# Edits to a minibinder against a winged helix-turn-helix protein

The target was a winged helix-turn-helix domain-containing protein from Candidatus Bathyarchaeota.

Target sequence: MSITYTLMHMSVEEYAKEKLWPILVETVHAIVMYPHHKAYTREVILNEKPDITPAELAMRLKITLGEALVIMHELTEEKRVES

Starting binder: MTKKEIRKKIENAAIEIERKYAEDGGDPREIKKIALKAIEKIRNSEDDEDDEEKDELIRLFIGVLDSLIIAKKQKK

The predicted pose of the binder on its target:
Amino acid sequence: MSITYTLMHMSVEEYAKEKLWPILVETVHAIVMYPHHKAYTREVILNEKPDITPAELAMRLKITLGEALVIMHELTEEKRVES
Amino acid sequence: MTKKEIRKKIENAAIEIERKYAEDGGDPREIKKIALKAIEKIRNSEDDEDDEEKDELIRLFIGVLDSLIIAKKQKK
């Protein structure tokens, strides 16, 4: 079973439908650096590369794919709700 | 609580979550309870553990959750 291959092909939407997603979100929020990673993504990375994938974000920040997916999902929802 | 003790508790919680998740899909409320207890132990340690080390332990736990999600997706 190739975890790396699957991670490269999973979208945020597919991941967010999983039963464990709410638990992953709460776990990510416990990370001290999470708010800083999210803010940096919002203010710097997405302005430089708006089409960055979660896998690329994880590599850029040296974080797990799970944290990157949560960050990308939350920032997408913030843009949808805000003007 | 020492660094070794916290790491062991995280490993045990991960094993229990893997087992419960494999059991007929597992009850997500029980899995969440196990996970939150482990995270609380990491975050509320009164030892002189630094935040980076605590974050490393939480990221190990995230890796287990990622693996479980991916394994289930591949069975669909």

Every structure and change in binding described here was predicted by computer, and none was measured.

## R59Y

Arg59, on binder helix 3, rested against the target's Thr64. In the prediction, tyrosine here seemed to hurt, so the starting design remained the reference, the best so far. The mutant could not be placed reliably on the target, leaving the cause unclear.

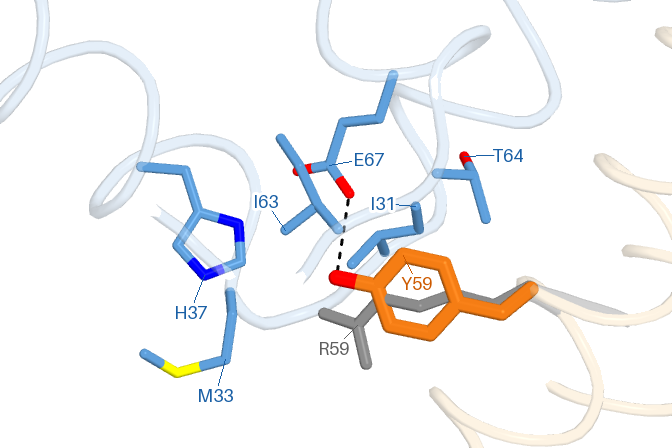
R59Y, with the old side chain in gray, the new in orange and target residues including Ile31, Thr64 and Glu67 in blue. Each close-up shows one of several predicted models, with close polar atoms joined by dashes; the discussion ignores those that don't recur across predictions.

## D66T

Asp66, on binder helix 3, hydrogen-bonded to the target's Tyr15 and Gly66 backbone. With threonine there, predicted affinity rose, and this mutant became the reference. Thr66 traded those bonds for packing on target Leu65 and Gly66, while binder Ile69 reached target Trp21 and Leu24. This largely nonpolar patch probably preferred an uncharged side chain.

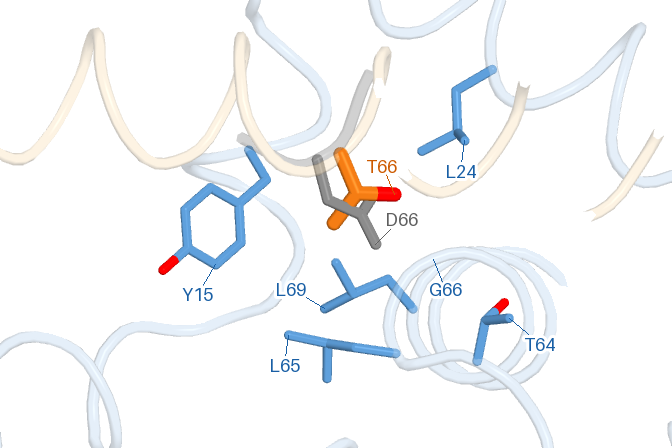
D66T among target Tyr15, Leu65 and Gly66.

## K72S

Lys72, late in binder helix 3, only grazed target Glu18. Introducing serine gave steady modelled binding, and the edit was dropped. Ser72 hydrogen-bonded to Glu18, but an exposed bond competes with water and may have added little.

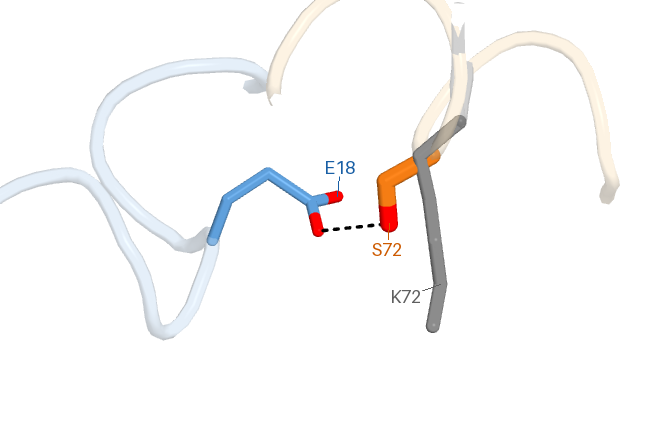
K72S beside target Glu18.

## L36N

Leu36, on binder helix 2, lay against target Glu26. The change to asparagine seemed to do nothing to predicted binding, so leucine stayed. Asn36 hardly reached Glu26, suggesting that this contact was dispensable.

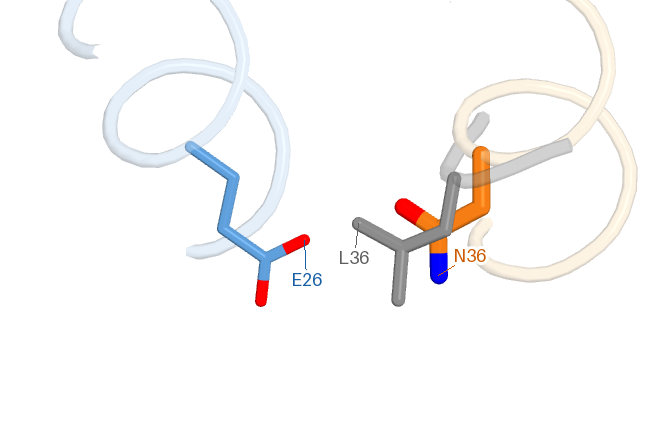
L36N beside target Glu26.

## T66E and K72M

On binder helix 3, Thr66 touched target Leu65 and Gly66, and Lys72 brushed target Glu18. When the binder carried both edits, computed affinity fell, and neither was kept. Glu66 hydrogen-bonded to target Thr64 and the backbone of Leu65 and Gly66, and Met72 met target Lys19 and Leu20, but binder Lys73 lost a salt bridge to target Glu14. Burying a carboxylate may have cost more than its bonds repaid, though the edits were not separated.

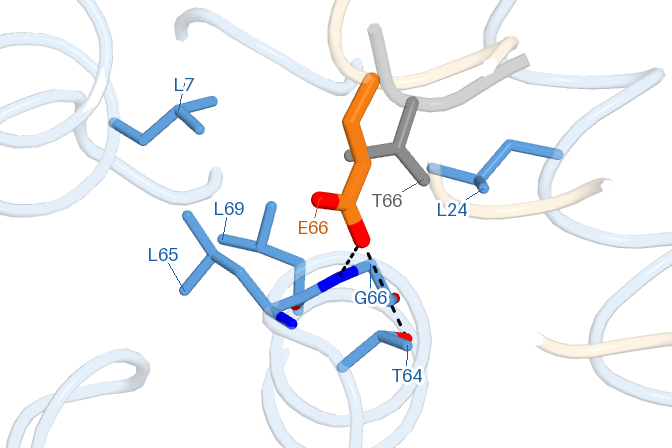
T66E near target Thr64, Leu65 and Gly66.

## K32R and I70E

The binder's Lys32 (helix 2) leaned on target Ile23, and its Ile70 (helix 3) on target Tyr15. Introducing the pair gave tighter predicted binding and a new reference. Both contacts survived, while Arg32 added a salt bridge to target Glu26 and Glu70 a hydrogen bond to Tyr15. Adding polar bonds without surrendering that packing plausibly helped, but either edit could have been responsible.

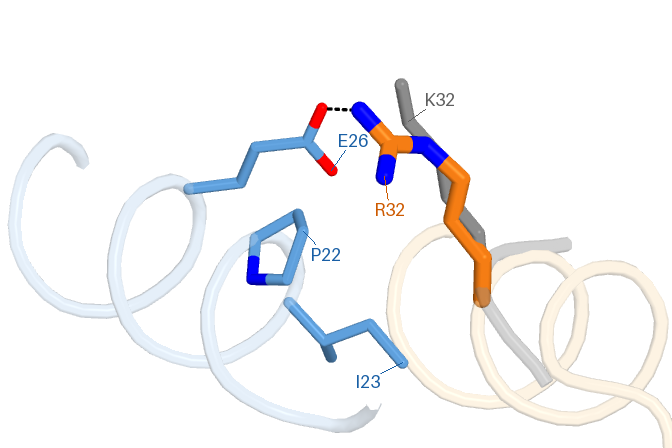
K32R with target Pro22, Ile23 and Glu26.

## I39S

Ile39, on binder helix 2, sat against target Thr27. Serine seemed to hurt predicted binding badly and was rejected. No dependable binding arrangement emerged, but such a small polar residue likely removed hydrophobic packing needed by the interface or the binder's own fold.

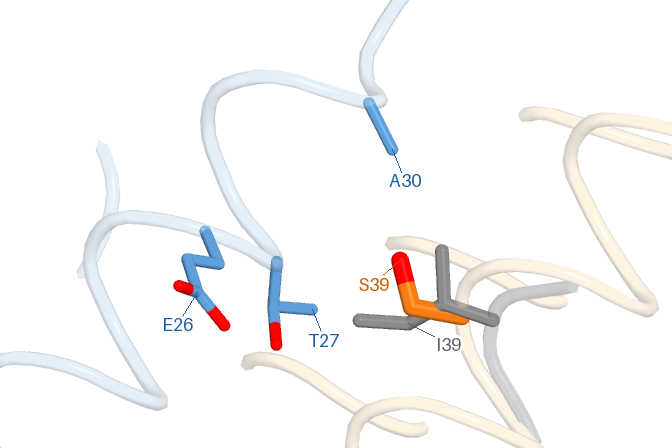
I39S overlaid on the reference pose, near target Glu26, Thr27 and Ala30.

## P28A and K76N

Pro28, on binder helix 2, skimmed target Lys19 and Ile23, while the binder's terminal Lys76 had no lasting partner. With both replaced, expected affinity held steady, and the reference stood. The new residues were just as detached, which probably explained the indifference.

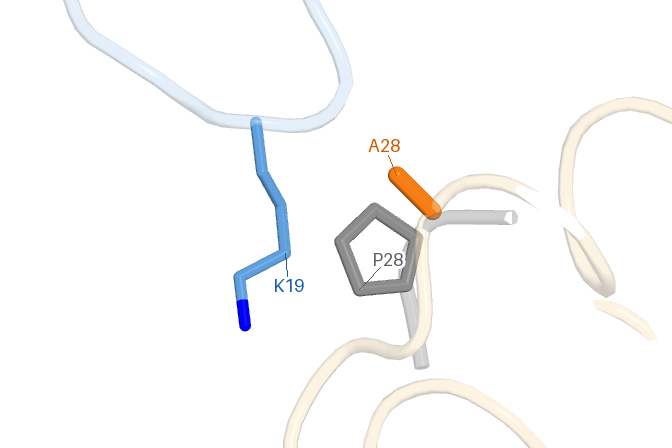
P28A near target Lys19.

## K73I

Lys73, near the end of binder helix 3, touched target Met10. Putting in isoleucine left modelled binding about level, and the mutant was set aside. Ile73 spread over target Glu14, Tyr15 and Glu18, and binder Lys76 formed a salt bridge with Glu18. The contacts did not explain why this brought no gain.

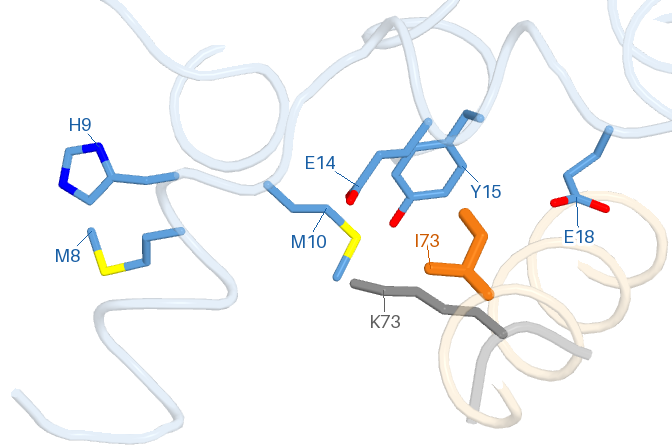
K73I with target Met10, Glu14, Tyr15 and Glu18.

## G63D

Gly63, on binder helix 3, made no consistent target contact. Aspartate seemed to make no difference to the prediction and was not retained. It reached target Thr64, perhaps too peripherally to matter.

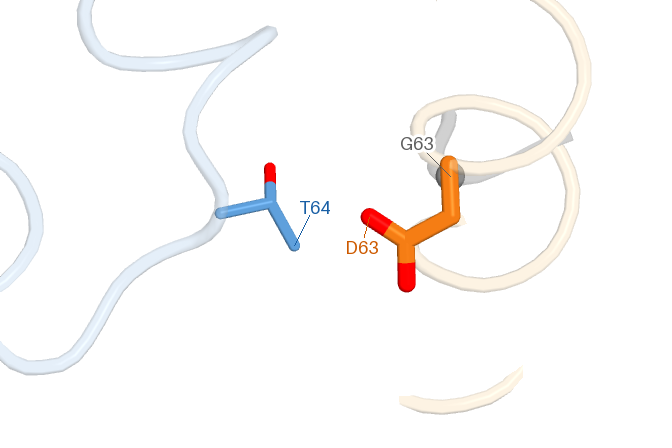
G63D beside target Thr64.

## S45N, I62V and K73I

The binder's Ser45 lay in a loop, off the interface. On helix 3, Ile62 nestled among target Leu24, Thr27, Val28, Ile31 and Gly66, and Lys73 touched target Met10. With all three edits, computed affinity rose, and all entered the reference.

Asn45 stayed out of contact, Val62 kept every partner except target Ile31, and Ile73 added target Glu14, Tyr15 and Glu18, again alongside the salt bridge from binder Lys76. Since K73I alone had been neutral, an easier fit for the smaller valine was a plausible cause, but I62V was never isolated.

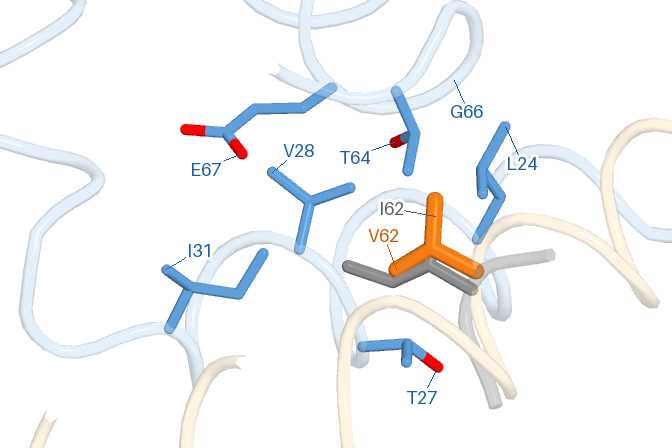
I62V among target Leu24, Thr27, Val28, Ile31 and Gly66.

## D55I and I69H

On binder helix 3, Asp55 hydrogen-bonded to the backbone of target Val32 and Met33, while Ile69 contacted target Tyr15, Glu18, Leu20 and Leu24. Introducing both edits gave much looser predicted binding, and they were discarded. The modelled complex was too uncertain to read. Isoleucine cannot make those side-chain bonds, and histidine is rather polar for a site lined with leucines, so either could have contributed.

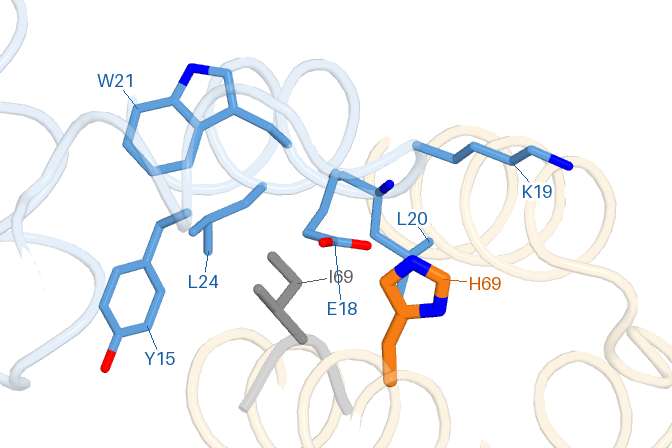
I69H overlaid on the reference pose, with target Tyr15, Glu18, Leu20 and Leu24.

## A35V

Ala35, on binder helix 2, scarcely reached target Ile23. Valine seemed to help predicted binding and joined the reference. Val35 pressed against target Ile23 and Thr27, and binder Ile39 picked up target Ala30. The extra methyl groups probably filled a gap between the helices.

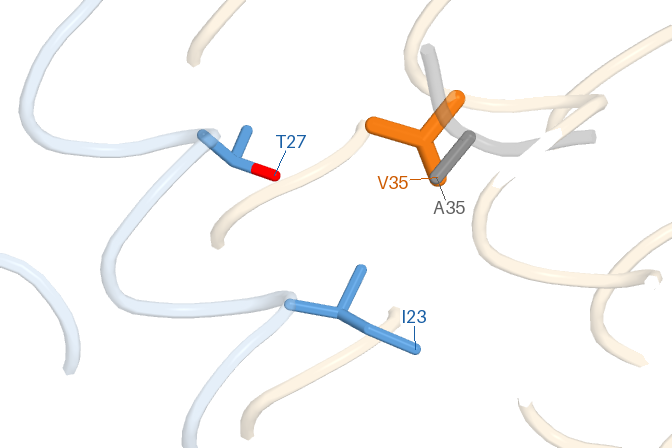
A35V facing target Ile23 and Thr27.

## T66Y, L68I and Q74K

Along binder helix 3, Thr66 touched target Gly66, Leu68 touched target Leu20, and Gln74 had no regular partner. With these edits, expected affinity held steady, so the reference was unchanged. Tyr66 added target Tyr15, Leu65 and Leu69, Ile68 kept Leu20, and Lys74 stayed free. However, binder Glu70 lost its hold on Tyr15, so gains and losses may have cancelled.

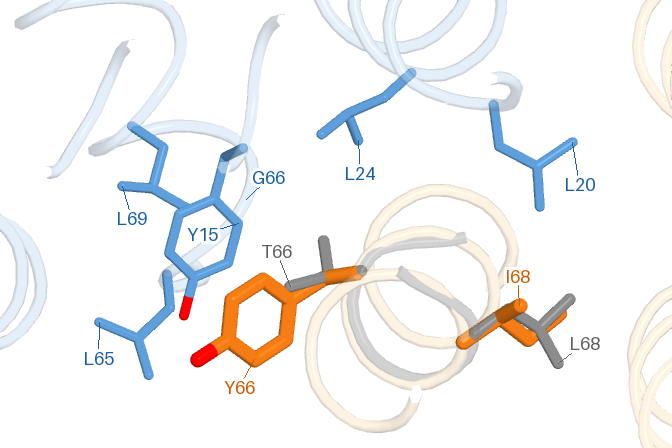
T66Y and L68I with target Tyr15, Leu20, Leu65, Gly66 and Leu69.

## R32F and I73K

Arg32, on binder helix 2, touched target Ile23 and paired with target Glu26; Ile73, on helix 3, covered target Glu14, Tyr15 and Glu18. Introducing these edits gave looser modelled binding, and both were dropped. Phe32 touched Ile23 and Glu26 without a salt bridge, Lys73 lay on target Met10 and Glu14, and binder Lys76 lost its bridge to Glu18. The missing charge pairs were a likely cause, though blame could not be assigned to one edit.

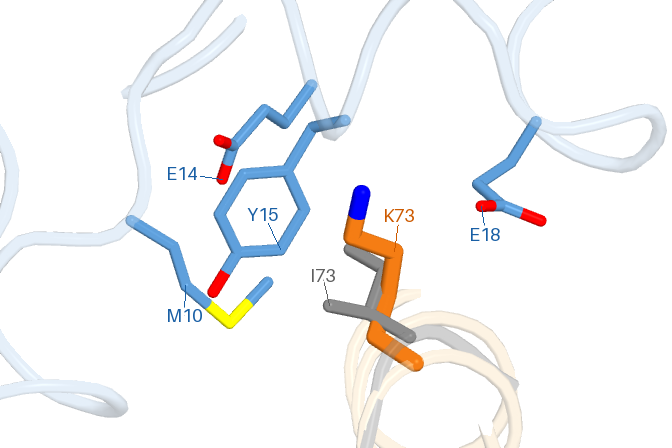
I73K with target Met10, Glu14, Tyr15 and Glu18.

## V62L

Val62, on binder helix 3, fitted against target Leu24, Thr27, Val28 and Gly66. Leucine seemed to hurt in the prediction, so valine stayed. Leu62 gained target Ile31 but lost Leu24 and Gly66, and binder Val35 came off Thr27. The pocket apparently preferred beta-branched shapes, as both valine and isoleucine had held Leu24 and Gly66.

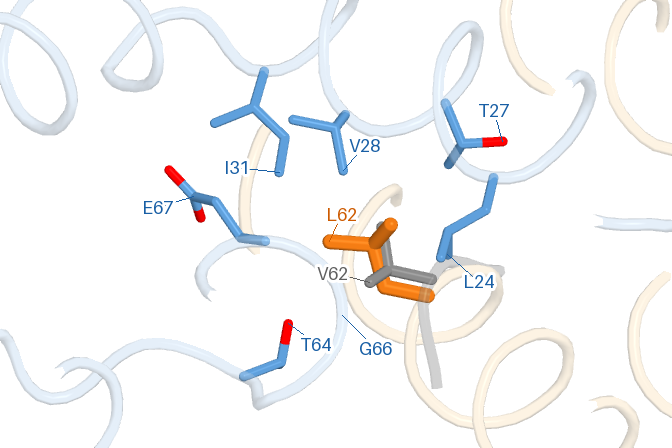
V62L among target Leu24, Thr27, Val28, Ile31 and Gly66.

## D55I, L68F and Q74V

On binder helix 3, Asp55 touched target Ile31 and bonded to the backbone of Val32 and Met33, Leu68 met target Leu20, and Gln74 was free. When the binder carried all three edits, computed affinity fell sharply, and the reference stood. Ile55 merely touched Val32, Phe68 kept Leu20, and Val74 found no partner. Both mutants containing D55I fared very poorly, implicating the lost backbone bonds, although it was never tried alone.

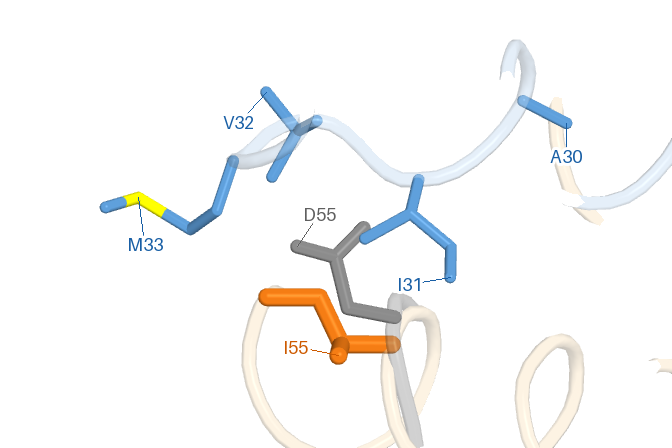
D55I beside target Ala30, Ile31, Val32 and Met33.

## A14K

Ala14, on binder helix 1, lay away from the target. Introducing lysine gave steady predicted binding, and it was not kept. Lys14 also lacked a partner, presumably being too distant to matter.

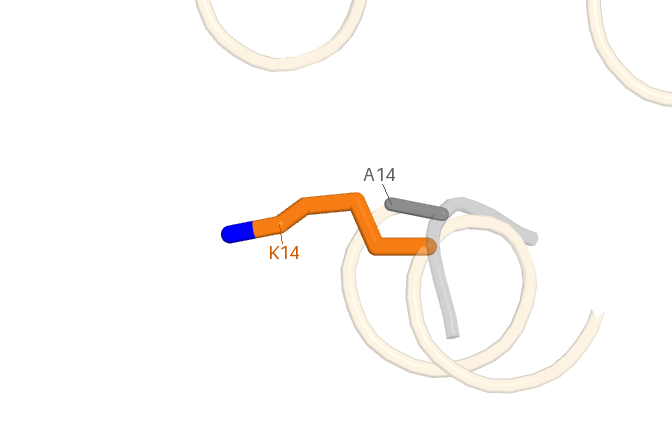
A14K, with no target residue near enough to draw.

## F61L

Phe61, on binder helix 3, made only glancing contact with target Thr27. Leucine seemed to help modelled binding and was carried into the reference. Leu61 was equally marginal, but the backbone of binder Gly25 and Gly26 gained hydrogen bonds to target Lys19, and binder Arg32 settled against target Glu26. The benefit may have come indirectly, through repacking within the binder.

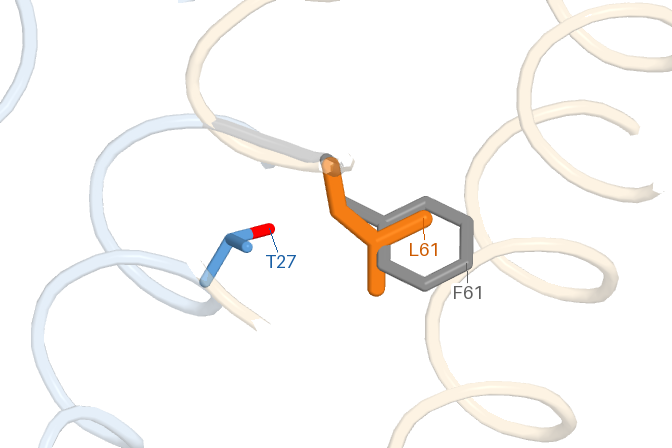
F61L near target Thr27.

## The resulting design

The best design carried K32R, A35V, S45N, F61L, I62V, D66T, I70E and K73I. It was predicted to bind far better than the start, with a confidently modelled interface.

Final binder: MTKKEIRKKIENAAIEIERKYAEDGGDPREIRKIVLKAIEKIRNNEDDEDDEEKDELIRLLVGVLTSLIEAKIQKK

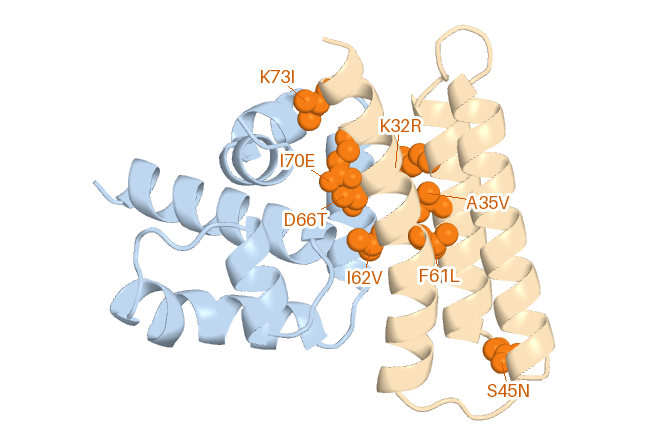
The whole complex, with the target pale blue, the binder pale orange and side chains changed from the start as orange spheres.

## What this target wants from a binder

The predictions favored a hydrophobic face over target Leu20, Ile23, Leu24, Thr27 and Val28, supplied by binder Ile31, Val35, Ile39, Ile58, Val62, Leu65, Leu68 and Ile69. Fit mattered more than bulk: valine beat alanine at binder position 35 and leucine at 62, while leucine beat phenylalanine at 61. Position 66 did best uncharged.

Around that face, the favored designs placed binder Asp55 against the target's Val32 and Met33 backbone, Arg32 against target Glu26, and Glu70 against target Tyr15, although the support for these came from combined edits.

The predictions argued against serine at binder position 39, tyrosine in place of Arg59, leucine at 62, an acid at 66 and, less directly, giving up Asp55 or Ile69. Extra contacts at the rim, from positions 63, 72 or 73, did little on their own.